# Nanobody design against a Hymenobacter response regulator receiver domain

The target is a response regulator receiver domain-containing protein from Hymenobacter.

Target sequence: MKKVLLIVDDEPAMRLILEHYFGTDYQVVTKANGPEAVQWLESGNCPAAIVADYSMPVMNGARFIQRIRADKVCHSVPLIILSGKDSSSTRIECLKMGADDYQIKPFSPEELALRLQNLLNRVRA

Starting nanobody, numbered sequentially along the chain: EVQLQESGGGLVQAGGSLRLSCAASGSSISDMLSGWYRQAPGKQREVVAVISSGGRIAYVDSVKGRFTISRDNAKNTVYLQMNSLKPEDTAVYYCNVIDFRRGGSEEWGKGTLVTVSS

This is the structural model for those sequences.
């Protein structure tokens, strides 16, 4: 019944807040980094949408976008990047690499939810 | 440049209560993500409870219903009320704030020891 939302963020506090906020409407899966998220996808899972932090150890947001967009099954999954950097160049890079949206921290969870809903609606079209 | 000072730790018998305080100075923490973490001997530091700038609260399952996080913006202080304490809650408790307006910079307190005896 609930759509699966994958959240990838190396900050435990951010994972906890987002999990509690979105858990009412989504089945939330959280991962601490890109490699763990990729392993979860490779285990046969494909979420309805992904929210991923840009500044992650090992695999930053740009490399994570590349990996998702190369995935045989999940290459089209809606993908929002969260970032503490208010940088035009970083935002442009993420969008060129295939992210669907880029959200600056701090943000309201309500704003993020609306951005997710907009993306999920456009996927149907 | 926020500085954090925890207090309220100590020795308590199982079933007891403690209230931890984290007083912040240097800058207001009202717009930051605040949290309590703990580290038991030989284990990794783990998040316990968080409160966002907008006042949203979350807990790890192991403390839900027993612990309450709160923030007093006028005192620039974050609290952790710990009830029904168990020996498994024994750890050094750390206060943390994250300021996303400054690139996600983190500040940590020095920690306060909580020991729960059976």
């Amino acid at each position: 019944m609930k759509k699966v939302l994958l959240i990838v963020d190396d900050e435990p506090a951010m994972r906890l807040i987002l999990e509690h906020y979105f858990g009412t409407d989504y089945q939330v899966v959280t991962k601490a980094n890109g490699p763990e998220a990729v392993q979860w996808l490779e285990s046969g899972n494909c979420p309805a949408a992904i929210v991923a932090d840009y500044s992650m150890p090992v695999m930053n947001g740009a490399r994570f976008i590349q990996r998702i967009r190369a995935d045989k099954v999940c290459h089209s999954v809606p993908l929002i990047i969260l970032s503490g950097k208010d940088s035009s160049s970083t935002r442009i890079e993420c969008l060129k690499m295939g992210a669907d949206d880029y959200q600056i921290k701090p943000f309201s969870p309500e704003e993020l939810a609306l951005r997710l809903q907009n993306l999920l609606n456009r996927v149907r079209a | 440049e926020v500085q954090l000072q925890e207090s309220g730790g100590g020795l308590v018998q199982a079933g007891g209560s403690l209230r931890l305080s984290c007083a912040a100075s240097g800058s207001s923490i009202s717009d930051m993500l605040s949290g309590w973490y703990r580290q038991a001997p030989g284990k990794q530091r783990e998040v316990v409870a968080v409160i966002s700038s907008g006042g949203r609260i979350a807990y790890v399952d192991s403390v839900k219903g027993r612990f309450t996080i709160s923030r007093d913006n006028a005192k620039n202080t974050v609290y952790l009320q710990m009830n029904s304490l168990k020996p498994e809650d024994t750890a050094v408790y750390y206060c943390n704030v994250i300021d996303f307006r400054r690139g996600g910079s983190e500040e940590w307190g020095k920690g306060t020891l909580v020991t729960v005896s059976s």

All structures and outcomes here are computed predictions, and none has been checked by experiment.

## 1. V to I at position 50

The first design swaps V to I at position 50 in the binder's CDR2, where the valine rests against A13, L16 and I17 on a target helix. Predicted affinity falls, and the starting sequence remains the reference.

The model cannot place this variant on the target with confidence, so there are no new contacts to read. Isoleucine is only one carbon larger, which suggests that valine already fills the available space.

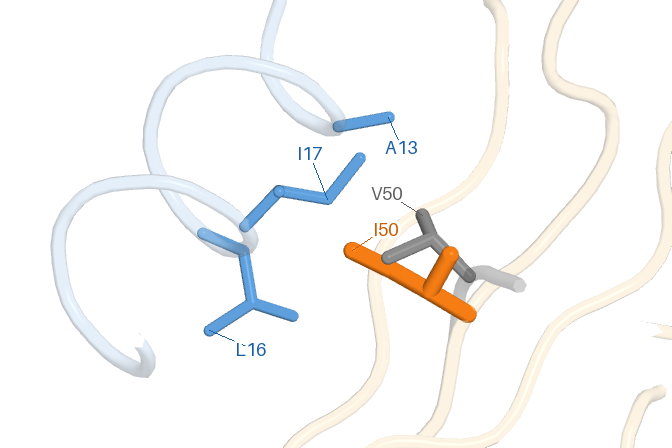
V to I at binder position 50 beside target A13, L16 and I17, with the old side chain in gray, the new one in orange and target residues in blue. Each close-up shows one of several predicted models, with close polar atoms joined by dashes; the description keeps to bonds found in a majority of the models.

## 2. R to V at position 56

Farther along CDR2, R56 lies against the target's Y21. With a swap of R to V at position 56, the design scores above the reference and takes its place.

The valine touches target I17 instead of Y21. A compact hydrophobic group probably suits that nonpolar side chain, and it has less freedom of movement to lose on binding than a long, charged arginine.

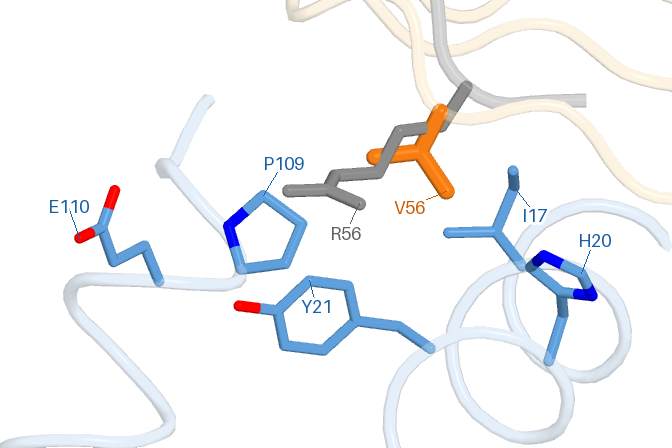
R to V at binder position 56, with target I17, H20, Y21, P109 and E110.

## 3. F to I at position 100

In the reference, which now carries V56, the CDR3 residue F100 contacts target M14, K105 and P106. This design swaps F to I at position 100. The modelled interaction gets weaker, so phenylalanine stays.

Isoleucine reaches the same target residues, and the contacts alone do not explain the loss. One possibility is that a flat ring fits among these side chains better than a branched aliphatic group does.

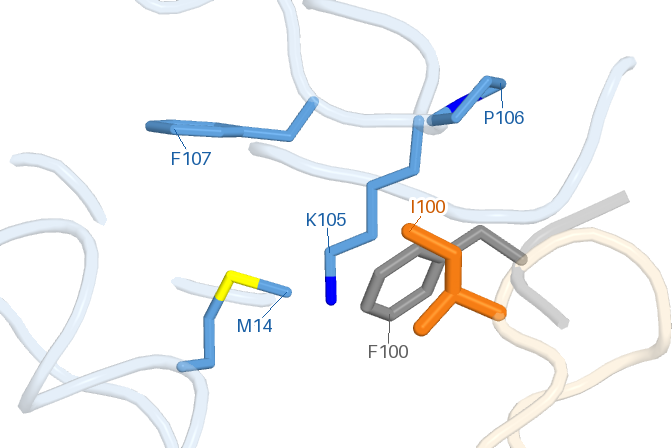
F to I at binder position 100, with target M14, K105, P106 and F107.

## 4. V to L at position 50

Here the swap is V to L at position 50, again replacing the binder valine that meets target A13, L16 and I17. The design is expected to be a much weaker binder than the reference and is set aside.

No reliable binding arrangement emerges. Leucine and isoleucine branch at different points but add the same bulk, and both lower predicted affinity. Limited room against the helix is the simplest inference.

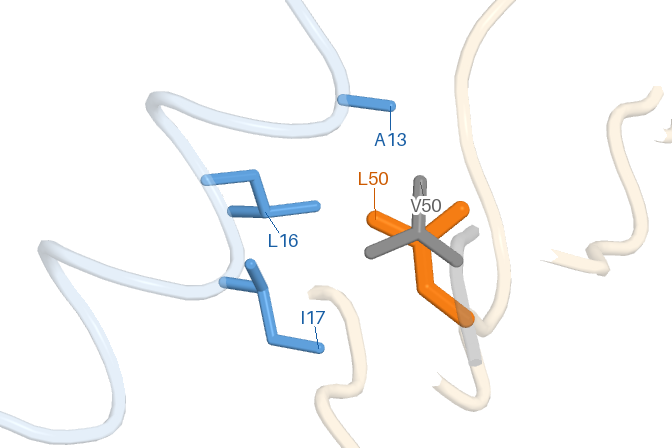
V to L at binder position 50, with target A13, L16 and I17.

## 5. D to N at position 31 and E to D at position 106

This design combines D to N at position 31 in CDR1 with E to D at position 106 in CDR3. The binder's D31 only grazes target P106, while its E106 sits near the similarly charged target E11. Predicted affinity is essentially unchanged, and neither swap is kept.

N31 has no consistent partner on the target, and D106 still holds a negative charge near E11. Elsewhere, binder V60 picks up a contact with target L16. The pair probably matters little because one position is peripheral and the other keeps its charge.

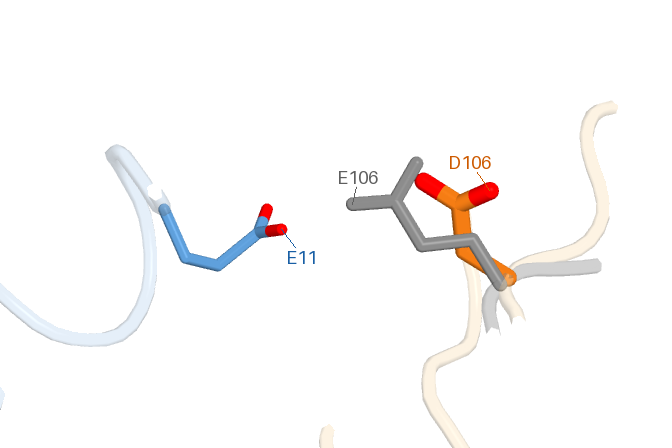
E to D at binder position 106, with target E11.

## 6. A to V at position 58

The small side chain of A58 in CDR2 nestles against target L16, I17 and H20. A swap of A to V at position 58 makes predicted affinity fall sharply, and the reference keeps its alanine.

The model finds no dependable placement for the variant. Alanine's methyl group likely lets this part of the binder lie close to the helix, leaving no room for valine's branches. A hydrophobic surface does not always welcome a larger hydrophobic partner.

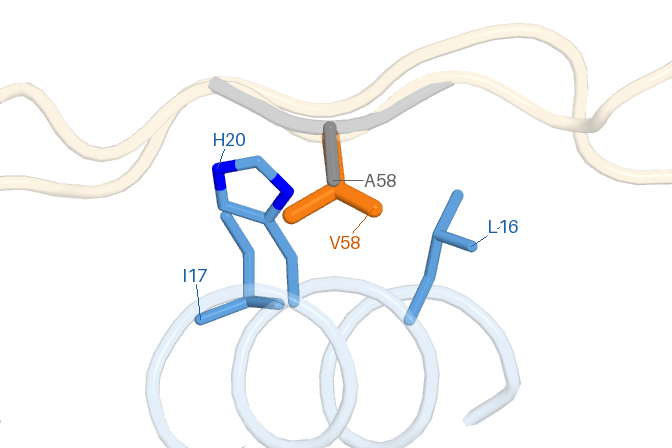
A to V at binder position 58, overlaid on the reference pose, with target L16, I17 and H20.

## 7. I to V at position 57

The neighbouring binder residue, I57, makes a hydrogen bond to target H20 through its backbone. With I to V at position 57, the design scores level with the reference, which stays as it is.

V57 makes the same bond. Because the main chain supplies this contact, trimming a carbon while keeping a branched, nonpolar side chain plausibly costs little.

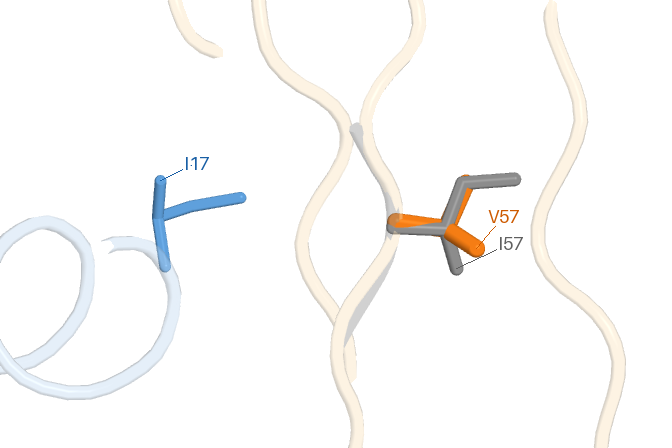
I to V at binder position 57, with target I17.

## 8. R to Y at position 101

This design swaps R to Y at position 101 in CDR3, where the arginine makes only glancing contact with target P106. Predicted affinity decreases, and the arginine is retained.

The tyrosine settles more fully against P106, as aromatic rings often do with proline, so the contacts do not account for the result. Losing the positive charge or altering the loop's shape may outweigh the added packing.

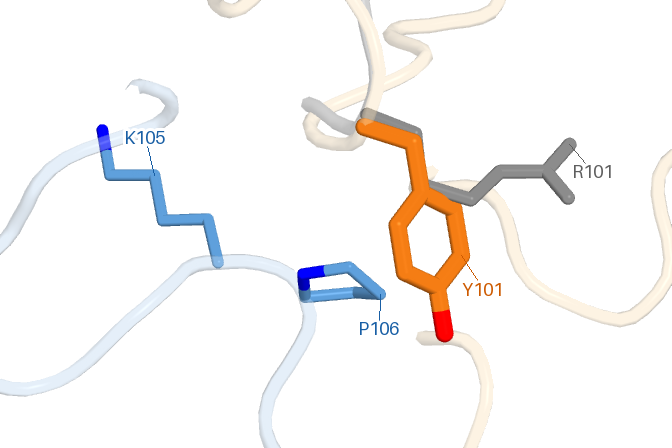
R to Y at binder position 101, with target K105 and P106.

## 9. Y to F at position 59

The binder's Y59, in CDR2, just brushes target L16. Swapping Y to F at position 59 removes its hydroxyl group. The modelled interaction is about as strong as before, and the swap is not carried forward.

Phenylalanine keeps the same faint touch on L16. The hydroxyl appears to contribute little at this edge of the interface.

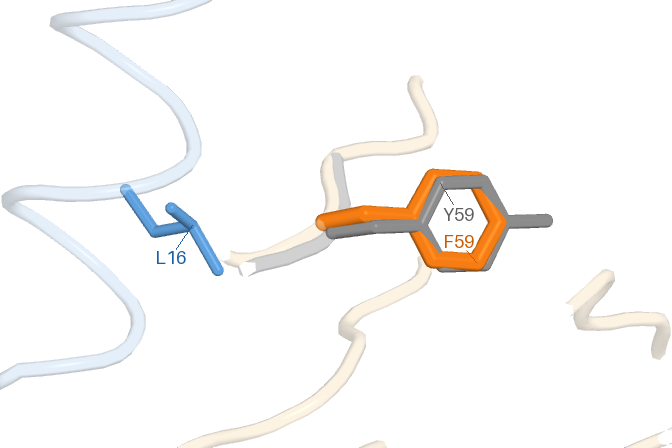
Y to F at binder position 59, with target L16.

## 10. A to I at position 58 and F to W at position 100

Both swaps here enlarge a binder side chain: A to I at position 58, facing target L16, I17 and H20, and F to W at position 100, facing target M14, K105 and P106. The design scores far below the reference and is dropped.

Its position on the target is too uncertain to interpret. Crowding at 58 could be enough, since the smaller valine already causes a large predicted loss there. Tryptophan is not tested alone, so its own effect is unknown.

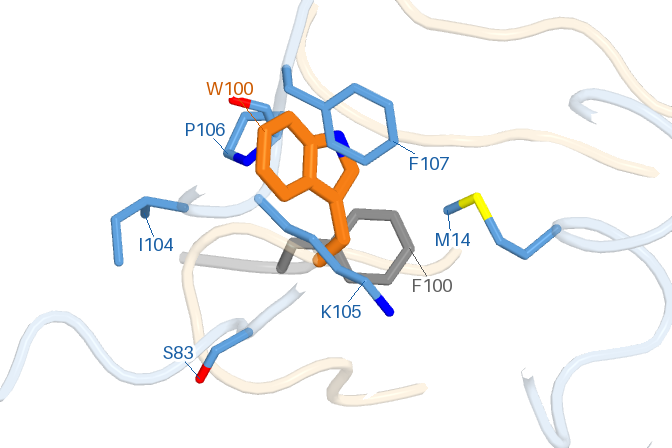
F to W at binder position 100, overlaid on the reference pose, with target M14, S83, I104, K105, P106 and F107.

## 11. I to N at position 57 and E to N at position 106

This design pairs I to N at position 57 with E to N at position 106. In the reference, the backbone of binder I57 bonds to target H20, and binder E106 lies close to the negative charge of target E11. The variant is expected to be a weaker binder, so the reference stands.

N57 preserves the backbone bond, and N106 replaces the like-charge pairing with a hydrogen bond to E11. Those contacts look favorable and leave the loss unexplained. Position 57 may prefer a branched nonpolar residue, as both isoleucine and valine are, but the two swaps cannot be separated.

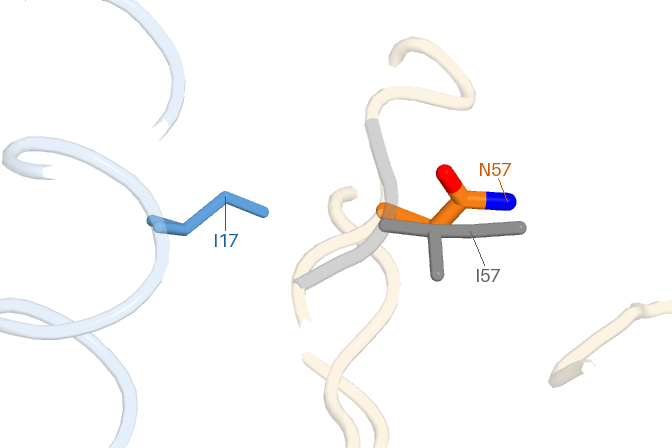
I to N at binder position 57, with target I17.

## 12. A to T at position 58 and G to E at position 103

The swaps are A to T at position 58, against target L16, I17 and H20, and G to E at position 103, where CDR3 skims target G84. The modelled interaction gets much weaker, and neither is adopted.

The prediction does not settle on a trustworthy complex. Threonine branches next to the backbone, like valine and isoleucine, so it fits the idea that position 58 is cramped. The added glutamate could also contribute.

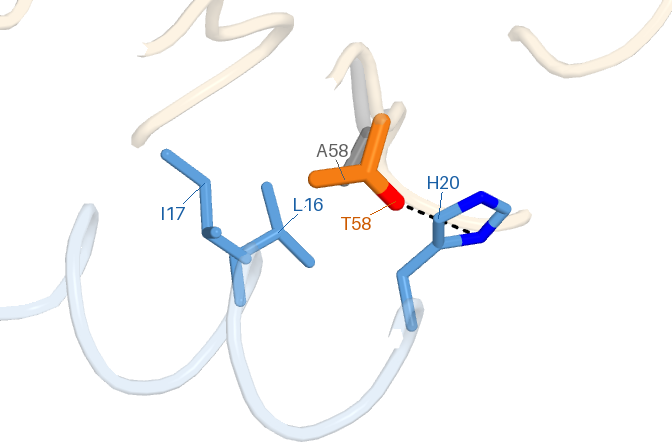
A to T at binder position 58, with target L16, I17 and H20.

## 13. G to S at position 103

A single swap, G to S at position 103, tests the binder glycine that lightly touches target G84. Predicted affinity holds roughly steady, and the reference is unchanged.

The serine makes no lasting contact with the target. Glycine therefore seems dispensable here, although tolerance of a small serine says little about a larger, charged glutamate.

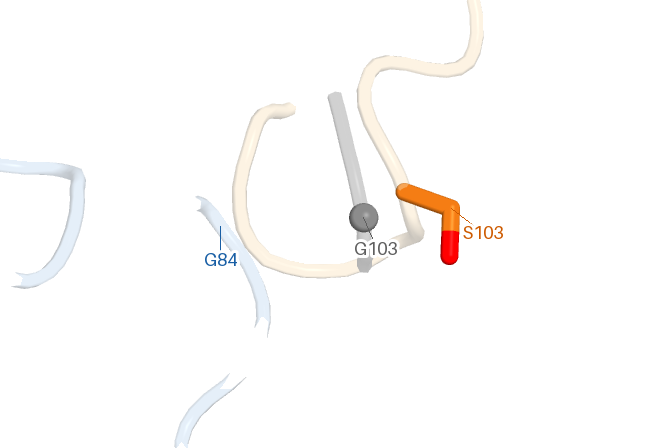
G to S at binder position 103, with target G84.

## 14. L to M at position 33 and S to T at position 52

This design swaps L to M at position 33 in CDR1 and S to T at position 52 in CDR2. The leucine rests on target A13, and the serine only just reaches target I17. Predicted affinity increases, and the design becomes the reference, carrying M33 and T52 along with V56.

M33 keeps the contact with A13, and T52 now sits firmly against I17, while binder V50 loses its contact with target L16. Threonine's extra methyl may fill a gap beside I17, and flexible methionine may adapt better to the helix. The gain belongs to the pair, since neither swap is tested alone.

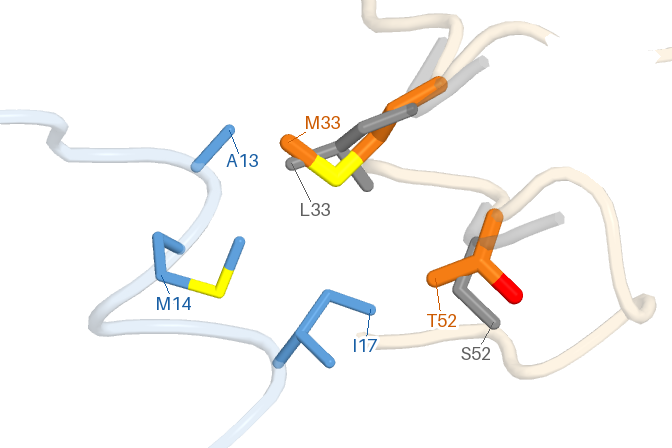
L to M at binder position 33 and S to T at position 52, with target A13, M14 and I17.

## 15. F to H at position 100

On this new reference, the swap is F to H at position 100, replacing the binder ring that contacts target M14, K105 and P106. Predicted affinity rises, and H100 is kept.

Histidine stays against K105 and forms a hydrogen bond to target E11, but gives up M14 and P106. Binder M33 now reaches M14. Binder Y37 loses its own hydrogen bond to E11, and binder E106 no longer sits close to that negative charge. Histidine probably suits the site because it keeps the flat ring that isoleucine lacks and adds a polar partner for E11, though the surrounding shifts may also help.

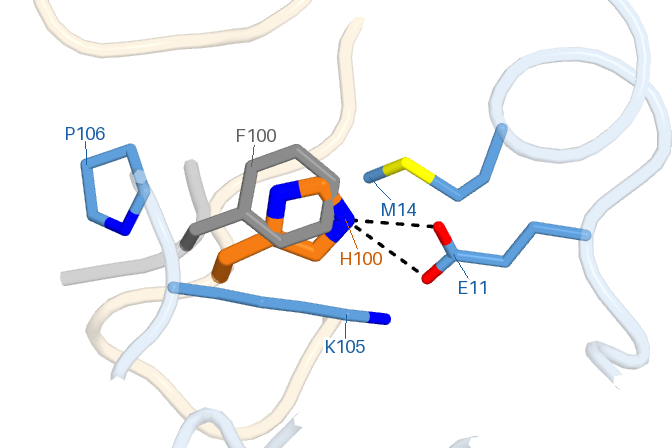
F to H at binder position 100, with target E11, M14, K105 and P106.

## The resulting design and what the target favors

The best design carries L to M at position 33, S to T at 52, R to V at 56 and F to H at 100. It scores far above the starting nanobody, and its modelled interface is moderately confident.

Final sequence: EVQLQESGGGLVQAGGSLRLSCAASGSSISDMMSGWYRQAPGKQREVVAVITSGGVIAYVDSVKGRFTISRDNAKNTVYLQMNSLKPEDTAVYYCNVIDHRRGGSEEWGKGTLVTVSS

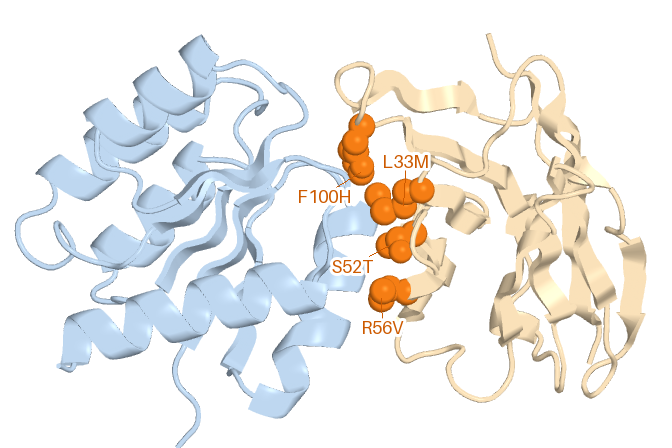
The whole final complex, with the target in pale blue, the binder in pale orange and the side chains that differ from the start as orange spheres.

The predictions favor a close, mostly hydrophobic fit along the target helix from P12 to H20. Binder V47 covers P12 and L16, M33 covers A13 and M14, and V50 meets A13 and I17. Target I17 also gathers binder T52, V56 and A58, so compact side chains with nonpolar surface suit that area. The backbone of binder position 57 bonds to target H20, with isoleucine or valine about equally acceptable there.

At the neighbouring target loops, the predictions favor a small, polar ring at binder position 100, able to bond to E11 while lying against K105. Binder I98 also contacts E11, and arginine is preferred to tyrosine at 101, beside target P106. Conservative swaps at binder positions 59 and 103 make little predicted difference.

The main thing to avoid is extra bulk at binder positions 50 and 58, where the predictions favor valine and alanine and every design with a larger residue loses predicted affinity. Isoleucine at 100 is also disfavored. An added contact is not enough to justify a swap, since designs with Y101 or N106 gain one and still score below their reference.